# A minibinder against the helical face of a PIN domain

The binder covered a largely helical surface of a PIN domain-containing protein from Cyclobacteriaceae, where nonpolar side chains and exposed backbone groups lie among charged residues. The starting design was a helical minibinder of 86 residues. Nothing was tested at the bench: the structures and all effects on binding are a model's predictions.

Target sequence: MRYLLDTHVVLWIAFDDTQISQKARDILLTDDTEIYLSAISIWEICIKYRLGKLDLKNHTPETLVDGFKRNFECRFLDLEFDDAVSFFNLNADHHKDPFDRMLVWQALQHRLCIISNDEKIHAYKDTGLKLIW

Starting binder: GFAMRMLLYALIVEAKRRGNPEAREKAKRLISEYADASAYAPEDKEDGSHMGDIVAEMSLAEIEAELRELEAQIERIKEEKRRRQQ

Predicted starting complex, target first:
Amino acid sequence: MRYLLDTHVVLWIAFDDTQISQKARDILLTDDTEIYLSAISIWEICIKYRLGKLDLKNHTPETLVDGFKRNFECRFLDLEFDDAVSFFNLNADHHKDPFDRMLVWQALQHRLCIISNDEKIHAYKDTGLKLIW
Amino acid sequence: GFAMRMLLYALIVEAKRRGNPEAREKAKRLISEYADASAYAPEDKEDGSHMGDIVAEMSLAEIEAELRELEAQIERIKEEKRRRQQ
Repeated sequence: MRYLLDTHVVLWIAFDDTQISQKARDILLTDDTEIYLSAISIWEICIKYRLGKLDLKNHTPETLVDGFKRNFECRFLDLEFDDAVSFFNLNADHHKDPFDRMLVWQALQHRLCIISNDEKIHAYKDTGLKLIW
Repeated sequence: GFAMRMLLYALIVEAKRRGNPEAREKAKRLISEYADASAYAPEDKEDGSHMGDIVAEMSLAEIEAELRELEAQIERIKEEKRRRQQ
């Protein structure tokens, strides 16, 4: 199964893994899974960091990403041109956060299961989105 | 903290690359135990972003020794958790 990390899960892996459910932790440690980290999550983290709305402790977004690149077995998902263009077809509107909505769209287009505990993201199951927590 | 998590993840990845399932399963167990006890851990002062480079240069004997040291550290944290929950 191929999985996409919600932005909060990225931060919890790095800084506070007590927030991660046992089911999600088991997935993260399974040898045959593909775990994706989206550029959209990194972009959101960068914006919030610059605004002073996100505490990365003694780290910057760059050292956080380096930590994932060097120490955590994951794949990086770019925002493809076709995904950005086709995004207007996401008709469900369960919340207004554009980062979360684009993650949902990437997961749909790339057939990824989102790892998230966010009830607003889970509401997208009516679009066929695969979700787990 | 961050550095401990990155070190344990780096050990999982390196044990997988070397085909050492015993070391890999031990590192997986330790990160789960650390997660359960991490609120009682001392705060990290080190930048953990380069742990993968350090671990990649270790011999198997050094990886096994590091896992034993981490296990001892995590056991001390778990004991502190038990002491505070009495």

The binder's first helix lay across two stretches of the target, I13 to D17 and G67 to E73. Its second helix reached target D17, L29 and D31, while a loop and the start of the third helix met target D66, R70 and N71. Each variant was made from, and compared with, the best design so far, called the parent.

## The nonpolar patch and its rim

M6→W/S49→T was expected to enhance affinity. In the first helix, methionine had touched only target G67 and N71, whereas tryptophan also reached I13, A14, F68 and F72. In the binder loop, threonine kept the backbone hydrogen bond to target N71 and shifted its packing from D66 to T63 and G67. The broad indole ring plausibly buried more nonpolar surface, although the two substitutions were not separated. Both were carried forward.

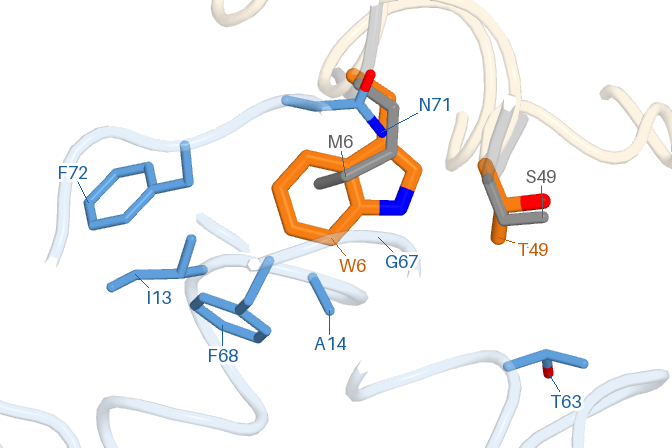
M6→W/S49→T beside target I13, A14, T63, G67, F68, N71 and F72, with old side chains gray, new ones orange and target residues blue. These views use one predicted model apiece and draw its polar contacts as dashes; the text follows the consensus of the predictions, so the two can differ.

A35→S left predicted affinity about the same. This second-helix alanine had rested against target D17 and R25, and serine replaced those contacts with a hydrogen bond to D17. Binder R5 meanwhile lost its packing against target F15 and D17, perhaps cancelling the gain. The parent was kept.

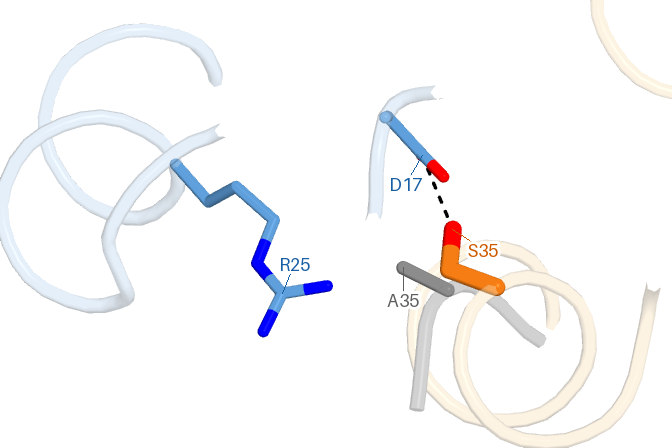
A35→S with target D17 and R25.

F2→L/K28→L underperformed in silico and was dropped. At the start of the first helix, leucine touched target A14, F15 and H59, as phenylalanine had. In the second helix, L28 still lay against target L29 but could make neither lysine's hydrogen bond to that backbone nor its salt bridge with target D31. Binder R5 also lost its hydrogen bond to target F15. These polar losses offer an explanation, but either substitution could have been responsible.

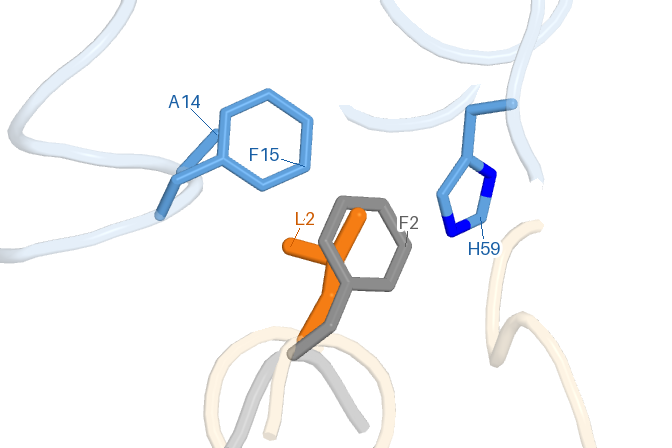
F2→L beside target A14, F15 and H59.

## Along the first helix

A10→Q was far less likely to bind, by the model, and was discarded. Alanine had sat against target N71, their backbones joined by a hydrogen bond. The variant could not be placed reliably on the target, so its contacts are unknown. Such a close backbone approach probably left too little room for glutamine.

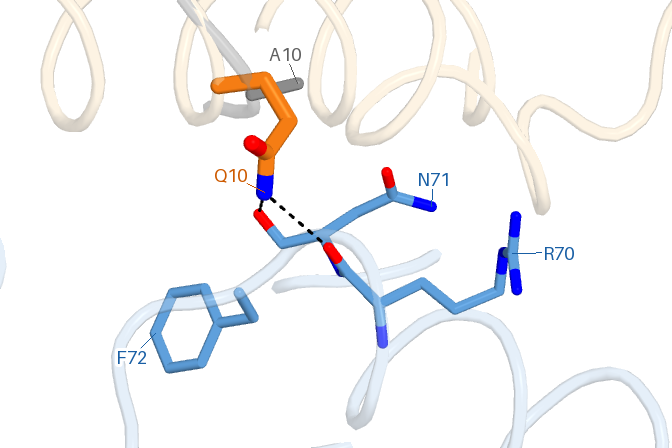
A10→Q near target R70, N71 and F72.

V13→R outperformed the parent in silico and replaced it. Valine had packed against target F72 and E73. Arginine lay along target N71 and E73 and donated hydrogen bonds to the backbone of K69 and R70. Carbonyls at the end of a helix often lack partners, so a long, positively charged donor probably suited this spot.

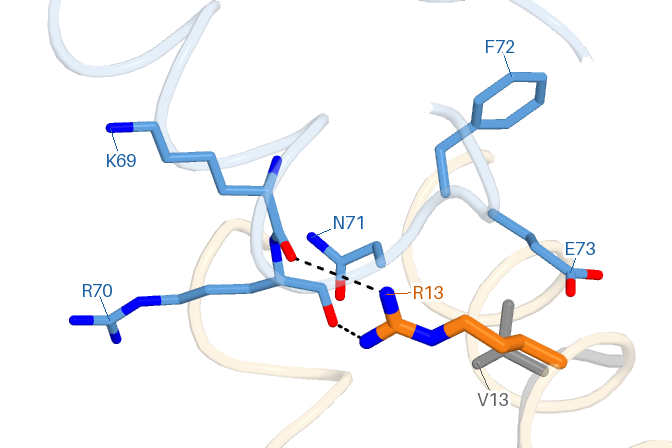
V13→R alongside target K69, R70, N71, F72 and E73.

F2→L/Y9→T was expected to be a much weaker binder and was not kept. Leucine lost the contact with target F15. Binder Y9 had spanned target I13 and F72, whereas the short threonine reached only F72. Removing both rings probably left the first helix poorly packed, though their shares of the loss cannot be separated.

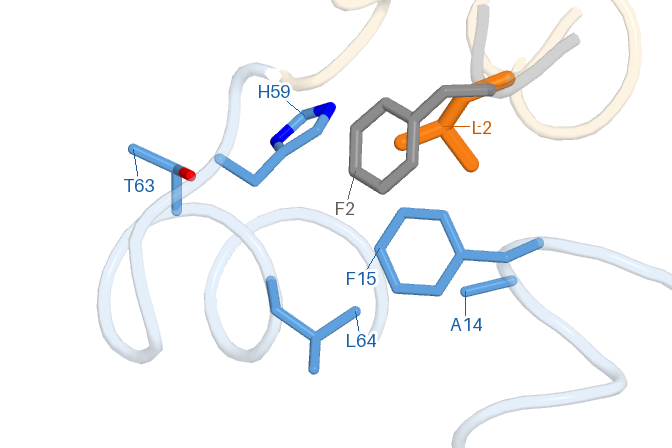
F2→L with target A14, F15, H59, T63 and L64.

## The flanking helices and the binder loop

A35→S, now made on the parent carrying R13, was expected to enhance affinity and was retained. Serine again exchanged packing against target D17 for a hydrogen bond, a natural pairing of hydroxyl and carboxylate. This time binder Y9 also gained a hydrogen bond to the backbone of target I13, and binder F2 and D47 reached target T63. Serine's value apparently depended on how the rest of the interface settled.

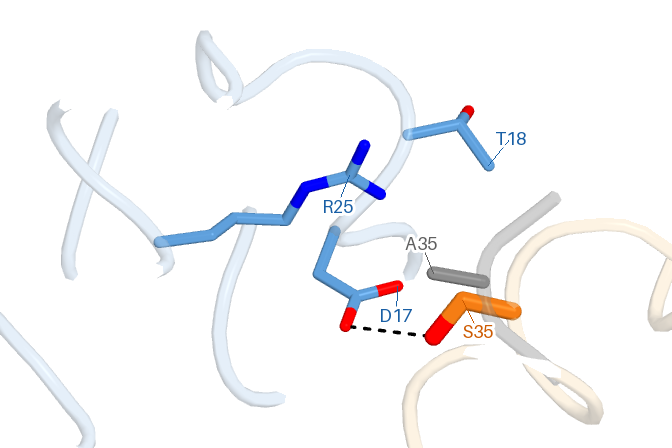
A35→S near target D17, T18 and R25.

With H50→G, the design was less likely to bind, by the model, so histidine stayed. This third-helix residue only grazed target R70, and glycine was similarly peripheral to R70 and N71, so direct contacts explain little. Glycine may have loosened the helix; farther away, binder F2 lost its packing against target T63 and L64.

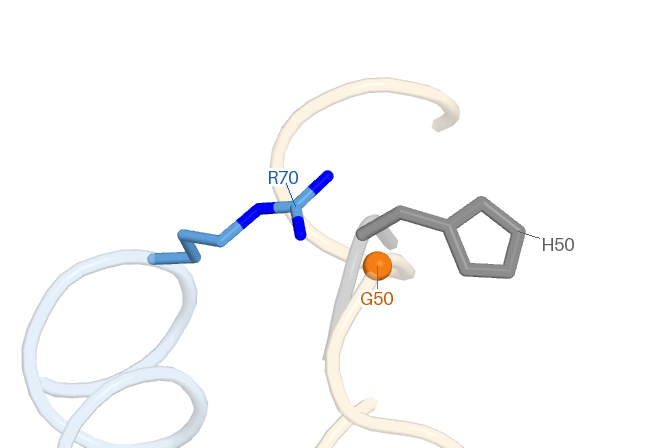
H50→G beside target R70.

F2→A performed about as well as the parent in silico and was not adopted. Phenylalanine had covered target A14, F15, H59, T63 and L64, of which alanine kept only F15. New hydrogen bonds may have compensated, including one from binder W6 to target H59 and one from the backbone of binder E46 to target N58.

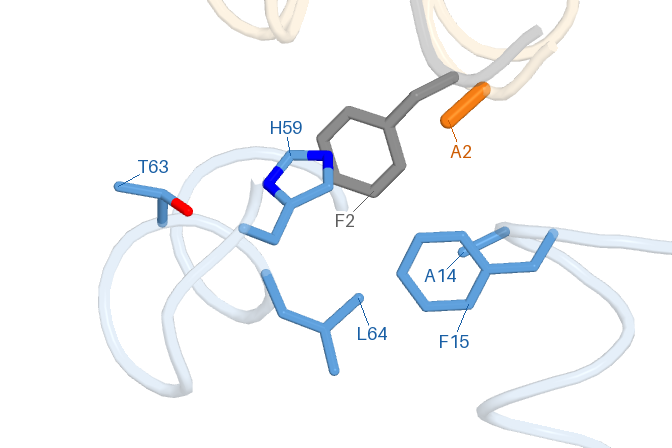
F2→A with target A14, F15, H59, T63 and L64.

D47→Y was expected to reduce affinity sharply and was rejected. The loop aspartate had hydrogen-bonded to target H59 and packed against H59 and T63. Tyrosine kept only the H59 packing, and binder F2 lost touch with target T63 and L64. The bulky ring may have disturbed how the loop sat on the target.

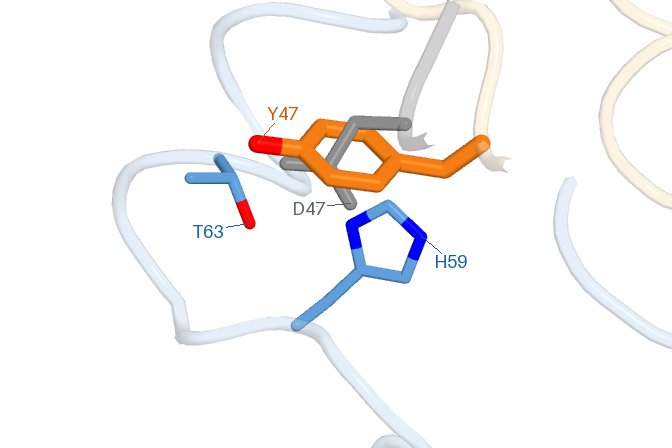
D47→Y next to target H59 and T63.

I31→L/E69→R was expected to be a stronger binder and became the parent. In the second helix, leucine, like isoleucine, only brushed target D17 and L29. Binder position 69, in the fourth helix, had no consistent target contact before or after. Elsewhere, binder Y9 gained packing against target L29, while binder F2 lost target T63 and L64. The contacts do not clearly explain the gain or assign it to either substitution.

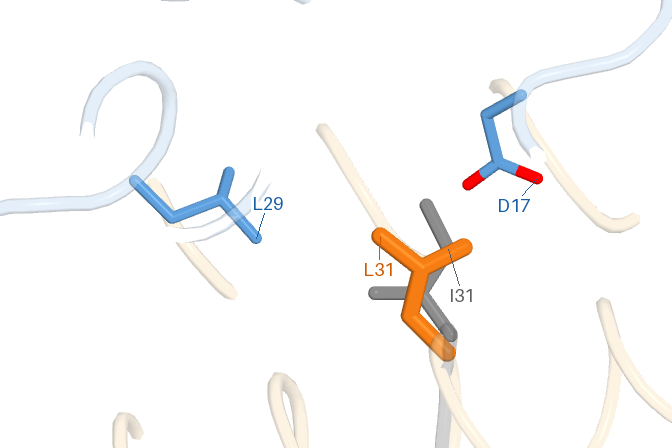
I31→L near target D17 and L29.

## Aromatic contacts and their polar neighbours

F2→A, repeated on this parent, outperformed it in silico and was carried forward. Alanine kept target F15 and gave up A14 and H59. The hydrogen bonds from binder W6 to target H59 and from binder E46 to target N58 reappeared, and W6 also packed against target L64. A small neighbour may have let the tryptophan settle better, and phenylalanine now had fewer contacts to surrender than in the earlier attempt.

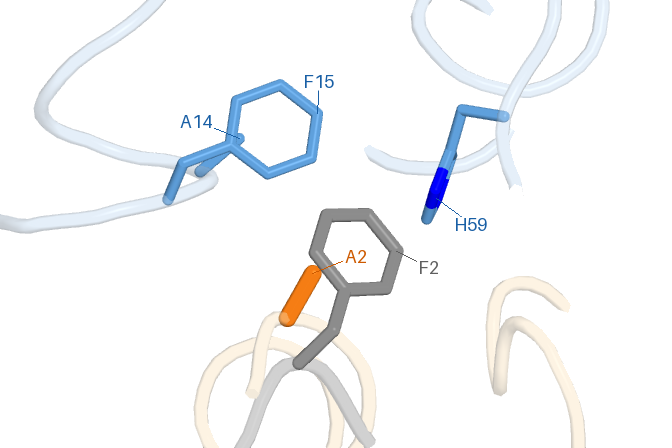
F2→A beside target A14, F15 and H59.

Y9→F was expected to reduce affinity, so tyrosine remained. Phenylalanine preserved the packing against target I13, L29 and F72 but lost the hydrogen bond to the I13 backbone. Because these side chains differ only by a hydroxyl, the comparison suggests that this bond contributed beyond the ring's packing.

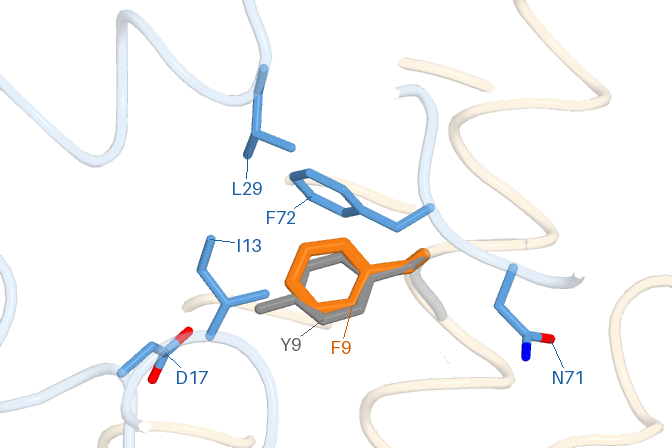
Y9→F among target I13, D17, L29, N71 and F72.

D53→N was about as likely to bind as the parent, by the model, and was not taken up. The third-helix aspartate had formed a salt bridge with target R70, which neutral asparagine scarcely touched. That ion pair seemed to add little, as is common where water competes for both charges.

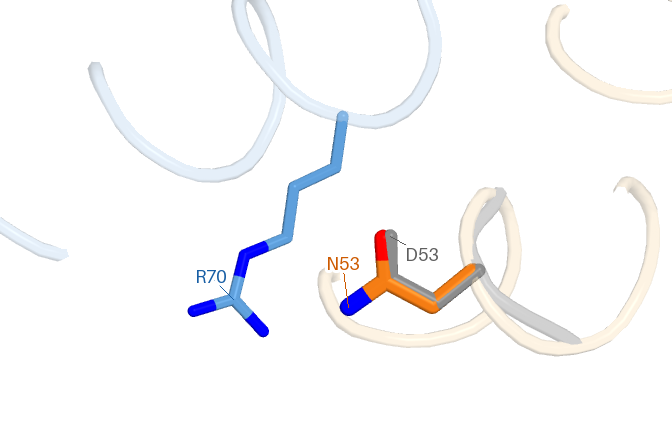
D53→N with target R70.

A2→Y/T49→S underperformed in silico and was set aside. Tyrosine recovered contacts with target A14 and H59, but binder W6 lost its hold on H59 and L64, and binder E46 its bond to target N58. Serine kept target D66 and the backbone bond to N71 but no longer touched G67. A ring at binder position 2 may have competed with W6, though the missing threonine methyl could also have mattered.

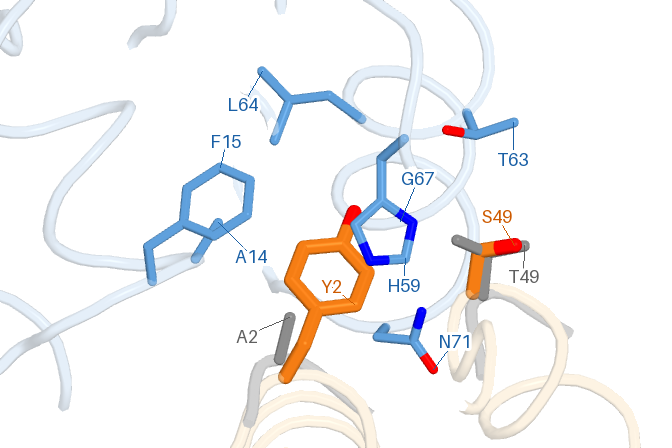
A2→Y/T49→S with target A14, F15, H59, T63, L64, G67 and N71.

Y9→K was expected to be a far weaker binder and was discarded. Lysine kept the hydrogen bond to target I13 and the packing against I13 and F72, and even added a salt bridge with target D17, but it lost L29. Evidently, an extra charge pair on a flexible chain could not replace a rigid ring in these nonpolar surroundings.

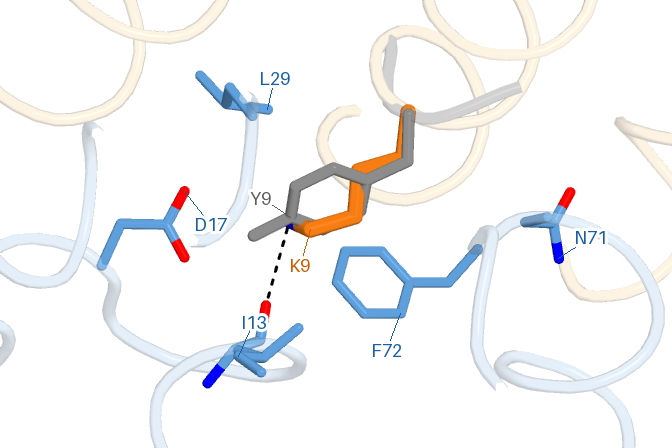
Y9→K among target I13, D17, L29, N71 and F72.

## The target surface from H59 to E73

D47→A made no appreciable difference to predicted affinity, and the parent stood. Both side chains packed against target H59, and binder T49 gained a hydrogen bond to target D66. Set beside the tyrosine variant, this suggests that the loop position could spare its charge more easily than accept bulk.

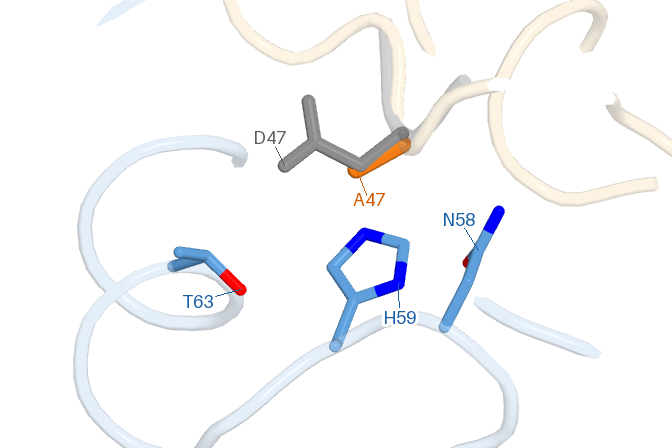
D47→A near target N58, H59 and T63.

I12→W/T49→Q was less likely to bind, by the model, and was dropped. In the first helix, tryptophan extended isoleucine's contact with target L29 to T30 and E73. Glutamine traded packing against target D66 for H59 and added hydrogen bonds to T63 and R70. However, binder A2 lost target F15, and binder W6 lost target H59 and L64. The larger side chains may have gained their contacts at the expense of more useful ones.

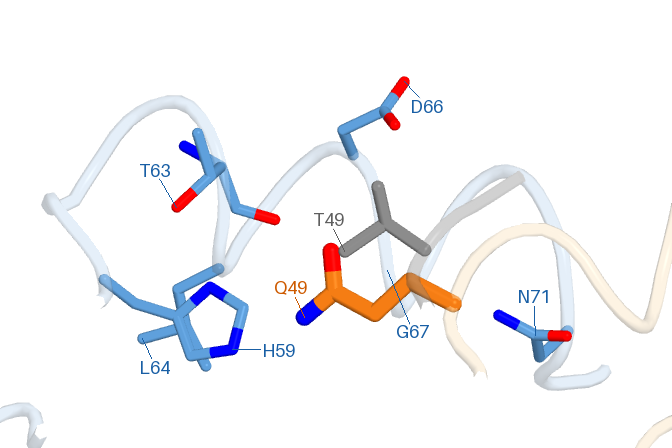
T49→Q beside target H59, T63, L64, D66, G67 and N71.

R13→A was expected to reduce affinity, and arginine was kept. Alanine only skimmed target N71, losing the packing against E73 and the hydrogen bond to the R70 backbone. As with valine at this position, a short nonpolar side chain seemed unable to exploit the end of the target helix.

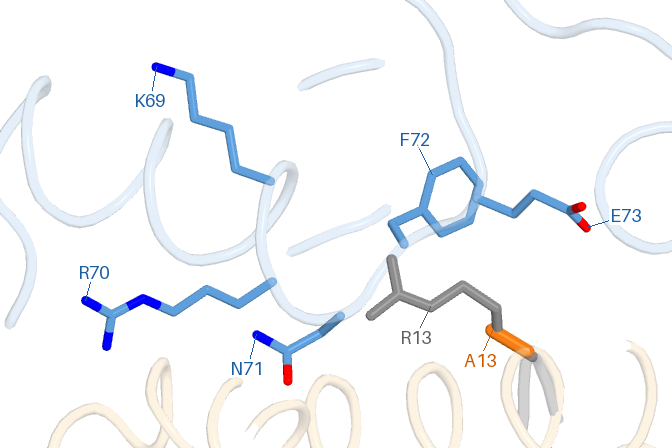
R13→A alongside target K69, R70, N71, F72 and E73.

## What this surface wants from a binder

The best design carried F2→A/M6→W/V13→R/I31→L/A35→S/S49→T/E69→R. It far outperformed the starting design in silico, and its interface was predicted with confidence.

Final binder: GAAMRWLLYALIREAKRRGNPEAREKAKRLLSEYSDASAYAPEDKEDGTHMGDIVAEMSLAEIEAELRRLEAQIERIKEEKRRRQQ

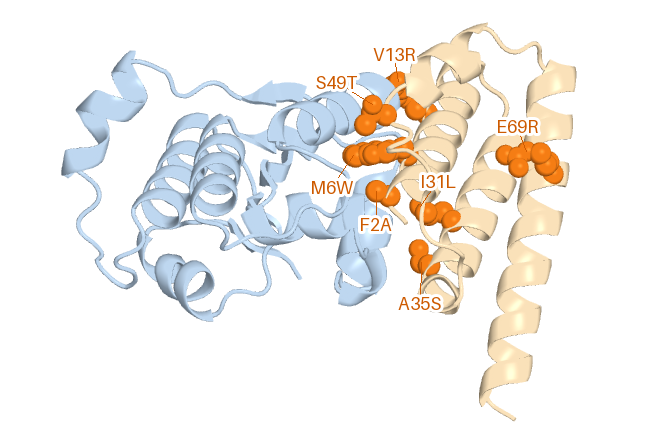
The final complex, with the target pale blue, the binder pale orange and side chains that differ from the start shown as orange spheres.

The predictions favored an interface carried by the binder's first helix. Tryptophan at position 6, introduced together with threonine at 49, covered the patch around target A14, L64 and F68. Binder position 9 did best with tyrosine, which supplied both a ring for target I13, L29 and F72 and a hydroxyl for the I13 backbone. Alanine at binder position 10 allowed a close approach to target N71, and arginine at 13 reached the backbone of target R70.

Around that core, the model preferred alanine at binder position 2 and serine at 35, opposite target D17, although each helped only in a later parent. The charges on binder D47 and D53 appeared dispensable. The predictions argued against bulk at binder positions 10 and 47, glycine at 50, shortening R13, and removing either the ring or the hydroxyl of Y9. Less directly, paired substitutions cautioned against losing binder K28 or enlarging positions 12 and 49 together.